User: A phenylalanine sits beside a proline in one loop of this target, a VWFA domain-containing protein from Dreissena polymorpha. How does a 75-residue minibinder fare against that surface?

The target: MDLLVVTDLSASTTSAGLASVRTFLSEMVSRMSVNNRYTHVGNMAYARGVSTLMTLESGQFPDRVLRSLNSGFRISPFREVNTGFALHQACKVFTSYCRRHVEKRLLLITDEISSDTGLSRIQSEKLKAKGVRIIVIGSDVTEANQLASGPQYVFKINSYTNMPSLDAVLVAFK

The starting binder: DDDDDDDDDDDFDFNFLFNFLFDEKAYRLVDKAFRKFQKKYSDGDISFSEFMVKVSDSPDLKREFKKFFKKFLRQ

This is the structural model for those sequences.
């Protein structure tokens, strides 16, 4: 599969929350078959803007993906959570920078409601229309249900220090 | 042709503008430039996020912002 991880690292993110998400994602990647033939993992962080920390193409190398999670994750100085813009950038990835004949997955991780809710809804529908399955680990159930590909793909959290079961999330990629 | 012209920027990736997410000083500089650019090319009824989408989808606006940003950095 092509898996794009999209993480909200806005200014409300705490150091403990950042460390918790980093650990969760590092364990997730370590338990996947990340190689040129099977899983490619992209990595995006966002707040007001979006940063691509790992492309899907380079994300065939598990050591590079893990490095991007450990040294590339930092808290943004901006409070804005522009999930809609992040999903718009993800649409470009799944249009032009992905493998054609593999399953497409997007993991959205956010502990706040989007600052651009109209755009986030529109871009999530465009991703779904492209055959991208959207999995949401989120604090706002209403928005998570709007963005995710179905209720089985919504994982509610109260904070980044309380990430869901990794086994349950891994089932959602299948 | 190795004359160092930047005509190879036709594939300009808008992610370049936000690669400074982790350097607060650089990010604030890019953000400030982009907000000034928005004032010139928008009537102000459009949100920042919607304007970022508009620029990201327009090769012409990307090119204009690159020119604007280069001038902005010389201040």
């Amino acid at each position: 599969m092509d898996l794009l991880v999209v993480t909200d690292l806005s200014a409300s993110t705490t150091s403990a929350g950042l460390a918790s998400v980093r650990t969760f994602l590092s364990e997730m990647v370590s338990r996947m078959s990340v190689n040129n033939r099977y899983t490619h993992v992209g990595n995006m962080a966002y707040a007001r803007g979006v940063s691509t920390l790992m492309t899907l193409e380079s994300g065939q190398f598990p050591d590079r993906v893990l490095r991007s999670l450990n040294s590339g994750f930092r808290i943004s100085p901006f409070r804005e959570v522009n999930t809609g813009f992040a999903l718009h950038q993800a649409c470009k990835v799944f249009t032009s920078y992905c493998r054609r004949h593999v399953e497409k997955r997007l993991l959205l991780i956010t502990d706040e409601i989007s600052s651009d809710t109209g755009l986030s809804r529109i871009q999530s529908e465009k991703l779904k229309a492209k055959g991208v399955r959207i999995i949401v680990i989120g604090s706002d159930v209403t928005e998570a249900n709007q963005l995710a590909s179905g209720p089985q793909y919504v994982f509610k959290i109260n904070s980044y220090t309380n990430m869901p079961s990794l086994d349950a999330v891994l089932v959602a990629f299948k | 042709d190795d004359d160092d012209d930047d005509d190879d920027d036709d594939d300009f990736d808008f992610n370049f503008l936000f690669n400074f997410l982790f350097d607060e000083k650089a990010y604030r500089l890019v953000d400030k430039a982009f907000r000034k650019f928005q004032k010139k090319y928008s009537d102000g009824d459009i949100s920042f996020s919607e304007f970022m989408v508009k620029v990201s989808d327009s090769p012409d606006l990307k090119r204009e912002f690159k020119k604007f940003f280069k001038k902005f950095l010389r201040q």

Model: Every structure and binding verdict here is computed from a modeled interface, not measured. Each step mutates the working design, the best binder so far, and is kept only if the prediction improves.

User: Is N15→H + S49→L predicted to strengthen or weaken binding?

Model: Predicted to weaken it, so both are dropped. N15, in the binder's first helix, hydrogen-bonds to target T52, and S49, in its third, to target D116. The variant has no reliable pose, but leucine cannot offer that acid a hydroxyl.

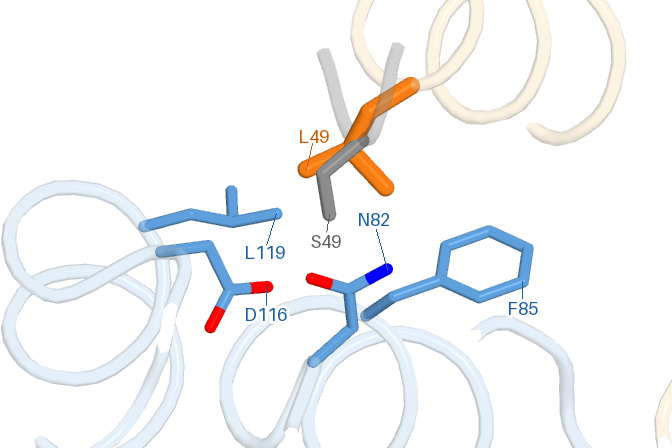
S49→L near target F85, D116 and L119, with the old side chain gray, the new one orange and target residues blue. Throughout, dashed lines are the polar contacts of just the one model drawn; only those that persist from model to model count as bonds in the text.

User: F22→W + S49→W: good idea or bad idea for binding?

Model: Bad idea by the prediction; binding drops. Binder F22, in the first helix, only grazes target R74, while S49 rests against target D116. Two tryptophans may be too bulky, though the uncertain pose cannot show it.

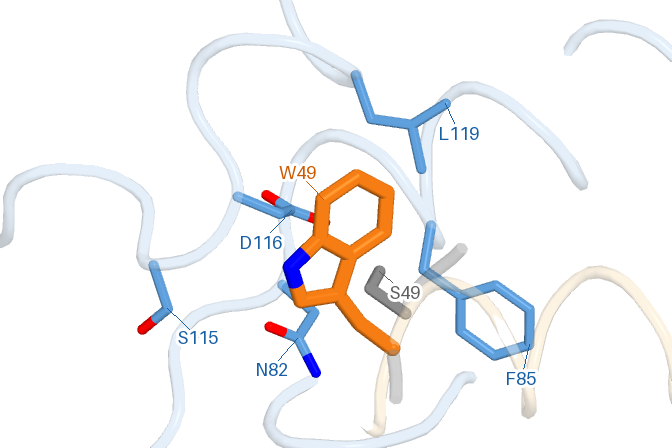
S49→W near target N82, F85 and D116.

User: Would E24→A + D57→P hurt the binder's grip?

Model: Yes, the predicted grip is far weaker, with no dependable pose. Loop residue E24 lies against target P77, and third-helix D57 bonds to target H88 and K92. Proline removes that charge and may distort the helix, but either mutation could be responsible.

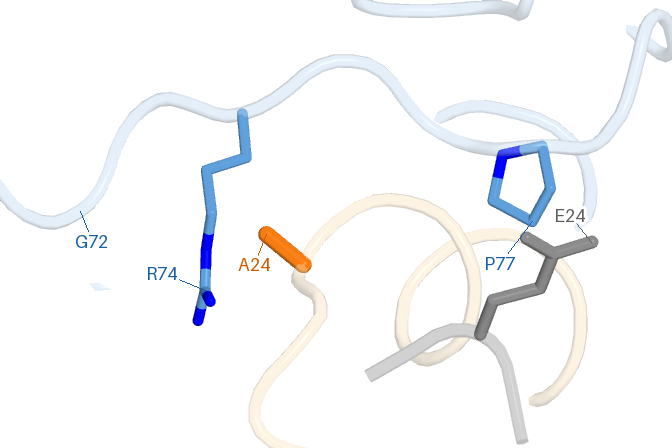
E24→A near target R74 and P77, with the variant laid onto the earlier pose.

User: Does the binder bind better with F20→L + Y27→D?

Model: Yes, better in the model, and both enter the working design. First-helix F20 has no steady contact, and leucine just brushes target F78. In the loop, D27 lies against F78 as tyrosine did, but loses the hydrogen bond to the target's G49 backbone. Binder L21 leaves target S51, while F22 gains target A45 and S76. That reseating may explain the gain, which neither mutation can claim alone.

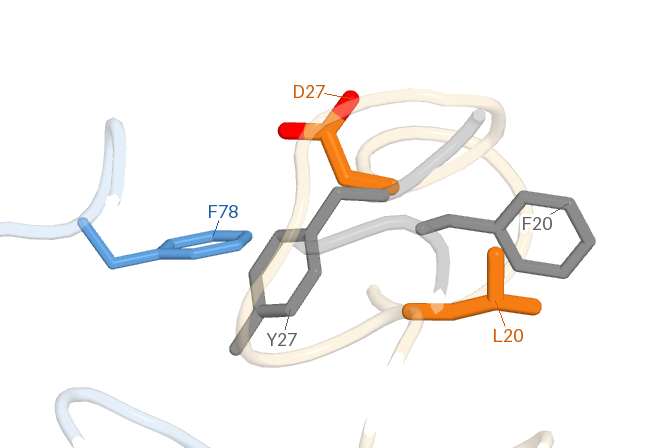
F20→L + Y27→D near target F78, with the old binder laid onto the new pose.

User: Would F48→Y + V53→H disrupt binding?

Model: Yes, predicted binding is severely disrupted. In the third helix, F48 leans on target R48, and V53 nestles among target F85, H88 and L119. Added size and polarity may suit these contacts poorly, though no trustworthy pose emerges.

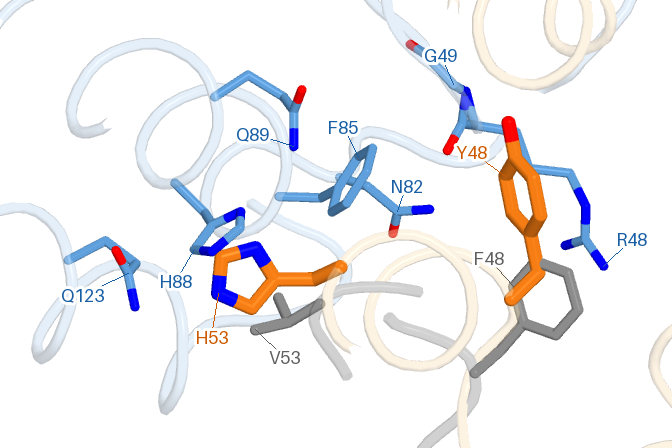
F48→Y + V53→H near target R48, F85 and H88, with the variant laid onto the earlier pose.

User: Is L21→Q + S56→Y expected to strengthen or weaken binding?

Model: Expected to weaken it. First-helix L21 has no steady contact, and glutamine merely skims the target's loops. Third-helix S56 hydrogen-bonds to target Q89 and K92. Tyrosine rests against those two and H88 without the bonds, plausibly a poor trade.

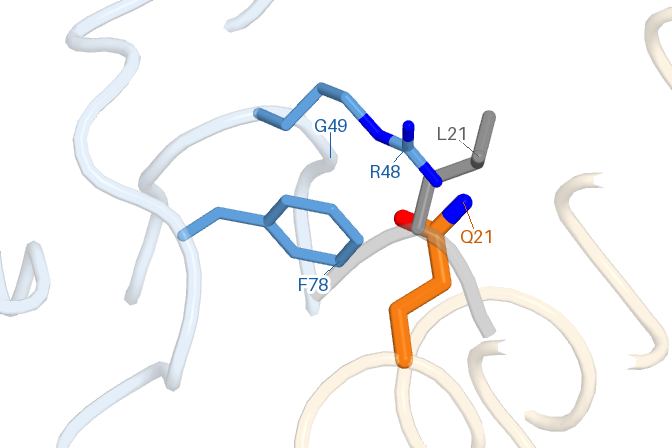
L21→Q near target R48, G49 and F78.

User: F22→R + M52→E: good or bad for binding?

Model: Bad; predicted affinity falls sharply, and the pose is unresolved. Binder F22 sits against target A45, S51 and S76, and third-helix M52 against target F85. Putting charges into two nonpolar contacts is probably costly.

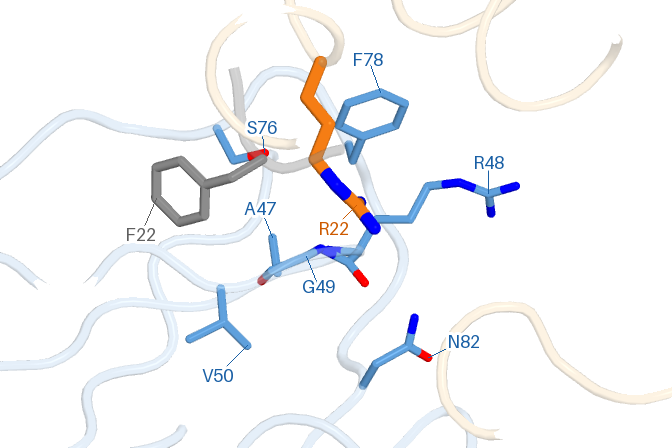
F22→R near target A47, S76 and F78, with the variant laid onto the earlier pose.

User: Would F22→Y + M52→V hurt the grip?

Model: Yes, the computed grip weakens greatly, again without a reliable pose. Tyrosine adds a hydroxyl to the ring facing target A45, while valine may be too short to reach target F85. Their effects cannot be separated.

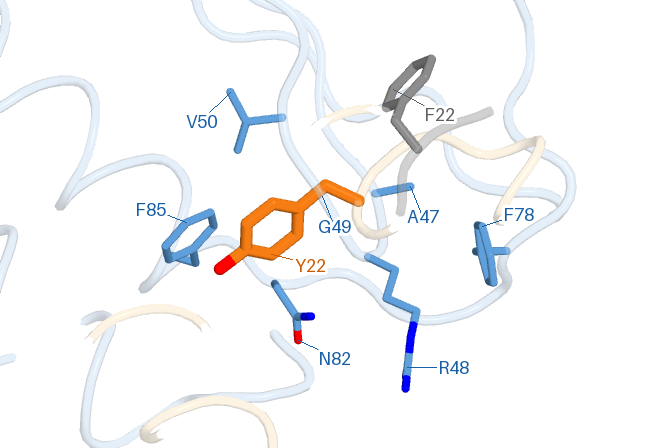
F22→Y near target A47, V50 and F78, with the variant laid onto the earlier pose.

User: Is binding better with F14→N + D57→H?

Model: No, it is predicted to be worse. First-helix F14 has no steady contact, and asparagine scarcely reaches target K92. H57 keeps the hydrogen bond to target H88 but loses the salt bridge to K92. Binder S56 also loses its bonds to target Q89 and K92, suggesting that the whole polar cluster loosens.

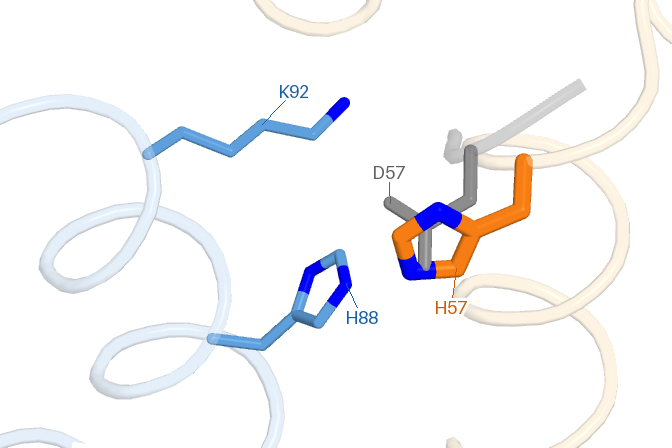
D57→H beside target H88 and K92.

User: Would F22→H + V53→L disrupt binding?

Model: Yes, heavily, according to the prediction. Histidine puts a polar ring where F22 meets target A45, and leucine may crowd V53's niche by target H88 and L119. With no dependable pose, both explanations are tentative.

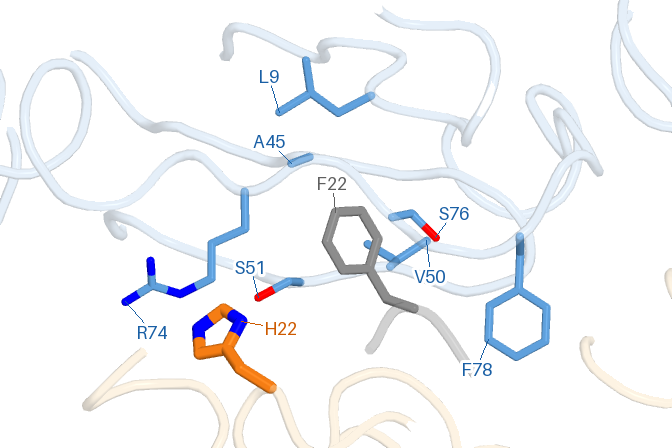
F22→H near target L9, A45 and S76, with the variant laid onto the earlier pose.

User: Is L21→A + F22→L predicted to strengthen or weaken binding?

Model: Predicted to weaken it. A21 only grazes target S51 and R74, where L21 has no steady contact anyway. L22 loses the ring's contacts with target A45, S51 and S76, although binder R28 gains target F78. Being nonpolar seems insufficient at position 22.

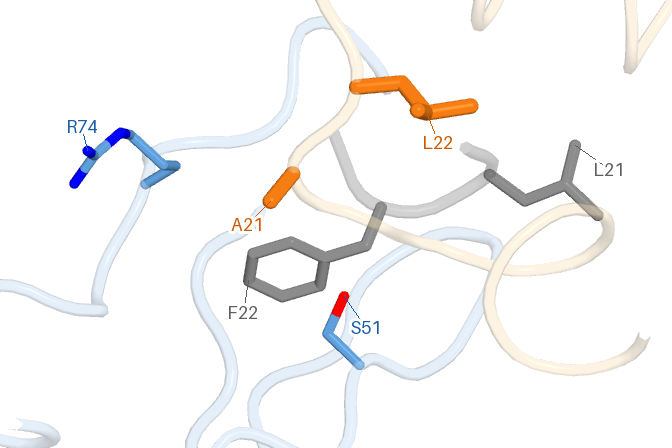
L21→A + F22→L near target S51 and R74, with the old binder laid onto the new pose.

User: D57→L: good idea or bad idea?

Model: Bad idea in the model; binding drops steeply. Leucine touches target H88 but forms neither aspartate's hydrogen bond to it nor the salt bridge to target K92. Binder S56 also swaps its bond to target Q89 for one to H88. This lone mutation shows that position 57 matters, probably through its polar bonds.

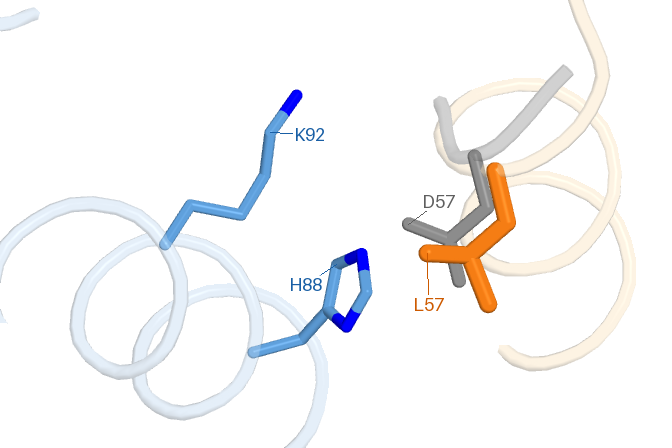
D57→L beside target H88 and K92.

User: Would E24→P hurt the grip?

Model: No, it is predicted to improve it, and it joins the working design. Glutamate lies against target P77, and proline touches both P77 and R74. Binder F22 now reaches target L9 and binder F18 meets target Q89, while D27 leaves target F78. Proline may stiffen the loop in a shape that seats the first helix more deeply.

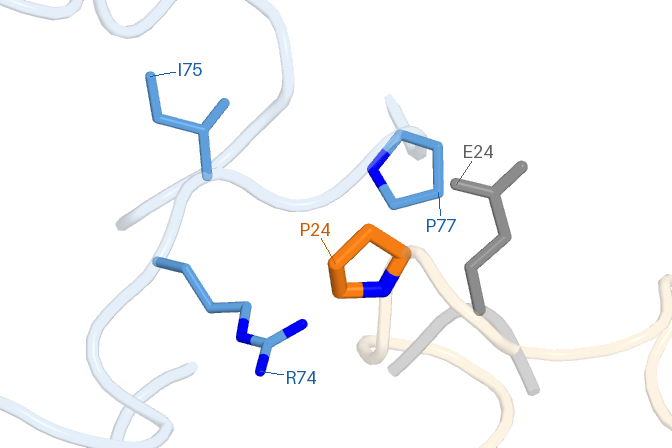
E24→P near target R74 and P77, with the old binder laid onto the new pose.

User: Does it bind better with F22→Y + K25→E?

Model: No, far worse by the prediction. F22 fills a pocket of target L9, A45, Y46, A47, S51 and S76. Tyrosine ends up outside it, against target R74 and bonded to the G72 backbone. The pose shifts, and binder F18 and N19 lose their backbone bonds to target V50. In the loop, E25 removes a like charge near R74 but makes no steady contact. The pocket may lack room for a hydroxyl, though tyrosine is never tested alone.

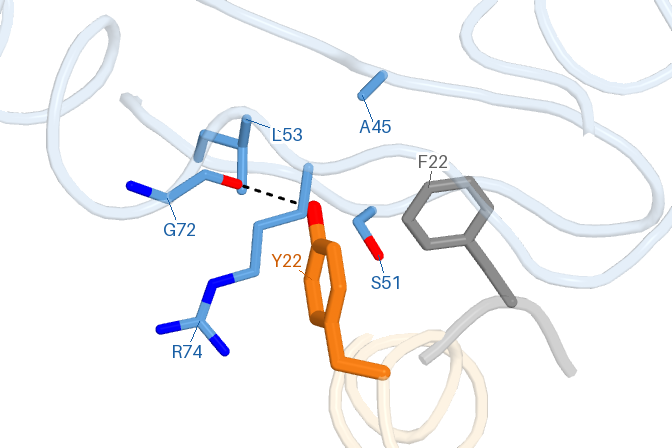
F22→Y near target A45, G72 and R74, with the old binder laid onto the new pose.

User: Would R35→W + S56→L disrupt binding?

Model: Yes, modeled binding suffers. In the second helix, tryptophan removes R35's like charge near target R48 but finds no steady partner. L56 rests on target F85 and H88, giving up serine's bonds to Q89 and K92, and binder D57 loses its salt bridge. As with tyrosine at 56, bulk seems a poor substitute for hydrogen bonds.

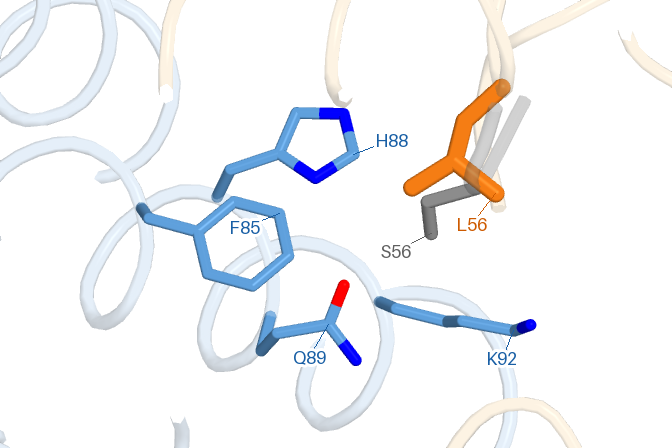
S56→L among target F85, H88, Q89 and K92.

User: Is M52→Q expected to strengthen or weaken binding?

Model: Expected to weaken it greatly. Glutamine still touches target F85 and even adds a hydrogen bond to the target's R48 backbone, but binder F18 loses target Q89 and P24 loses target R74. Together with the glutamate and valine variants, this suggests a need for both length and nonpolar character.

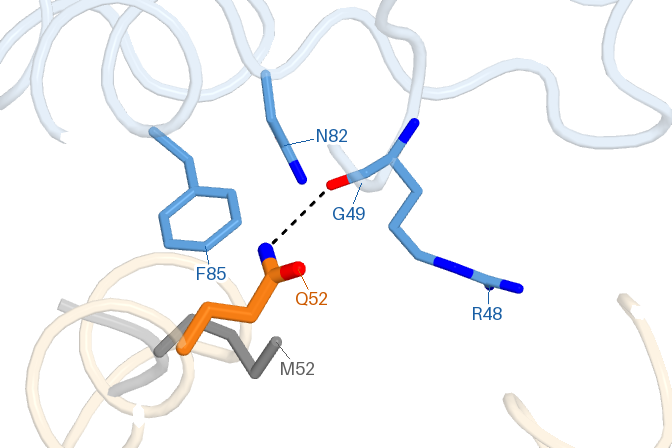
M52→Q near target R48 and F85.

User: K32→N + R35→Q: good or bad for binding?

Model: Good; predicted affinity rises, and both are kept. Neither lysine nor asparagine makes steady contact at second-helix position 32. Q35 just brushes target R48, without arginine's repulsion, and binder P24 moves from target R74 to F78. Less positive charge may help, but the tryptophan variant shows that removing R35 guarantees nothing.

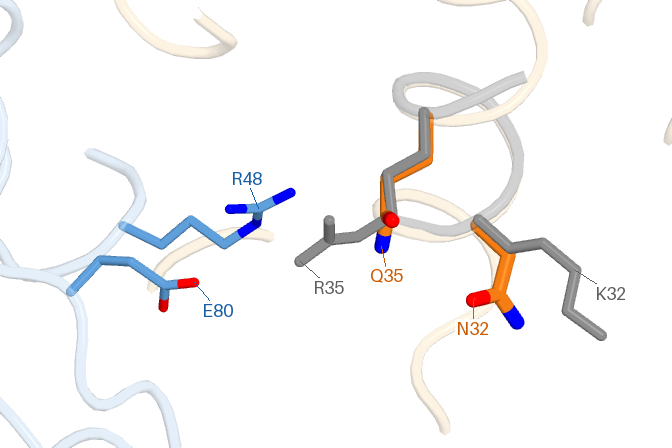
K32→N + R35→Q near target R48 and E80.

User: Which design comes out best, and what does this target want?

Model: The best carries F20→L + E24→P + Y27→D + K32→N + R35→Q. It is predicted to bind far better than the start, with a confidently modeled interface.

Its sequence: DDDDDDDDDDDFDFNFLFNLLFDPKADRLVDNAFQKFQKKYSDGDISFSEFMVKVSDSPDLKREFKKFFKKFLRQ

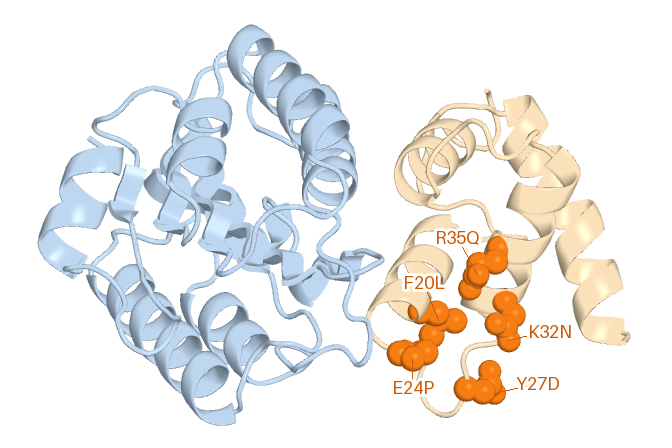
The final complex, with the target pale blue, the binder pale orange and side chains that differ from the start as orange spheres.

The predictions favor phenylalanine at binder position 22, filling the pocket by target L9 and A45, while binder F18, N19 and L21 make backbone bonds to target V50 and G49. They favor proline at 24 against target P77 and F78. Around target R48, they keep binder D31's salt bridge and F48's ring, with neutral glutamine at 35.

On the third helix, they favor long, nonpolar M52 against target F85 and compact V53 by target H88 and L119. Small polar side chains supply the hydrogen bonds: binder S49 to target D116, S56 to Q89 and K92, and D57 to H88.

The clearest things to avoid are glutamine at 52 and leucine at 57, each tested alone. Paired mutations also argue, less directly, against replacing F22 or adding bulk at 49, 53 and 56.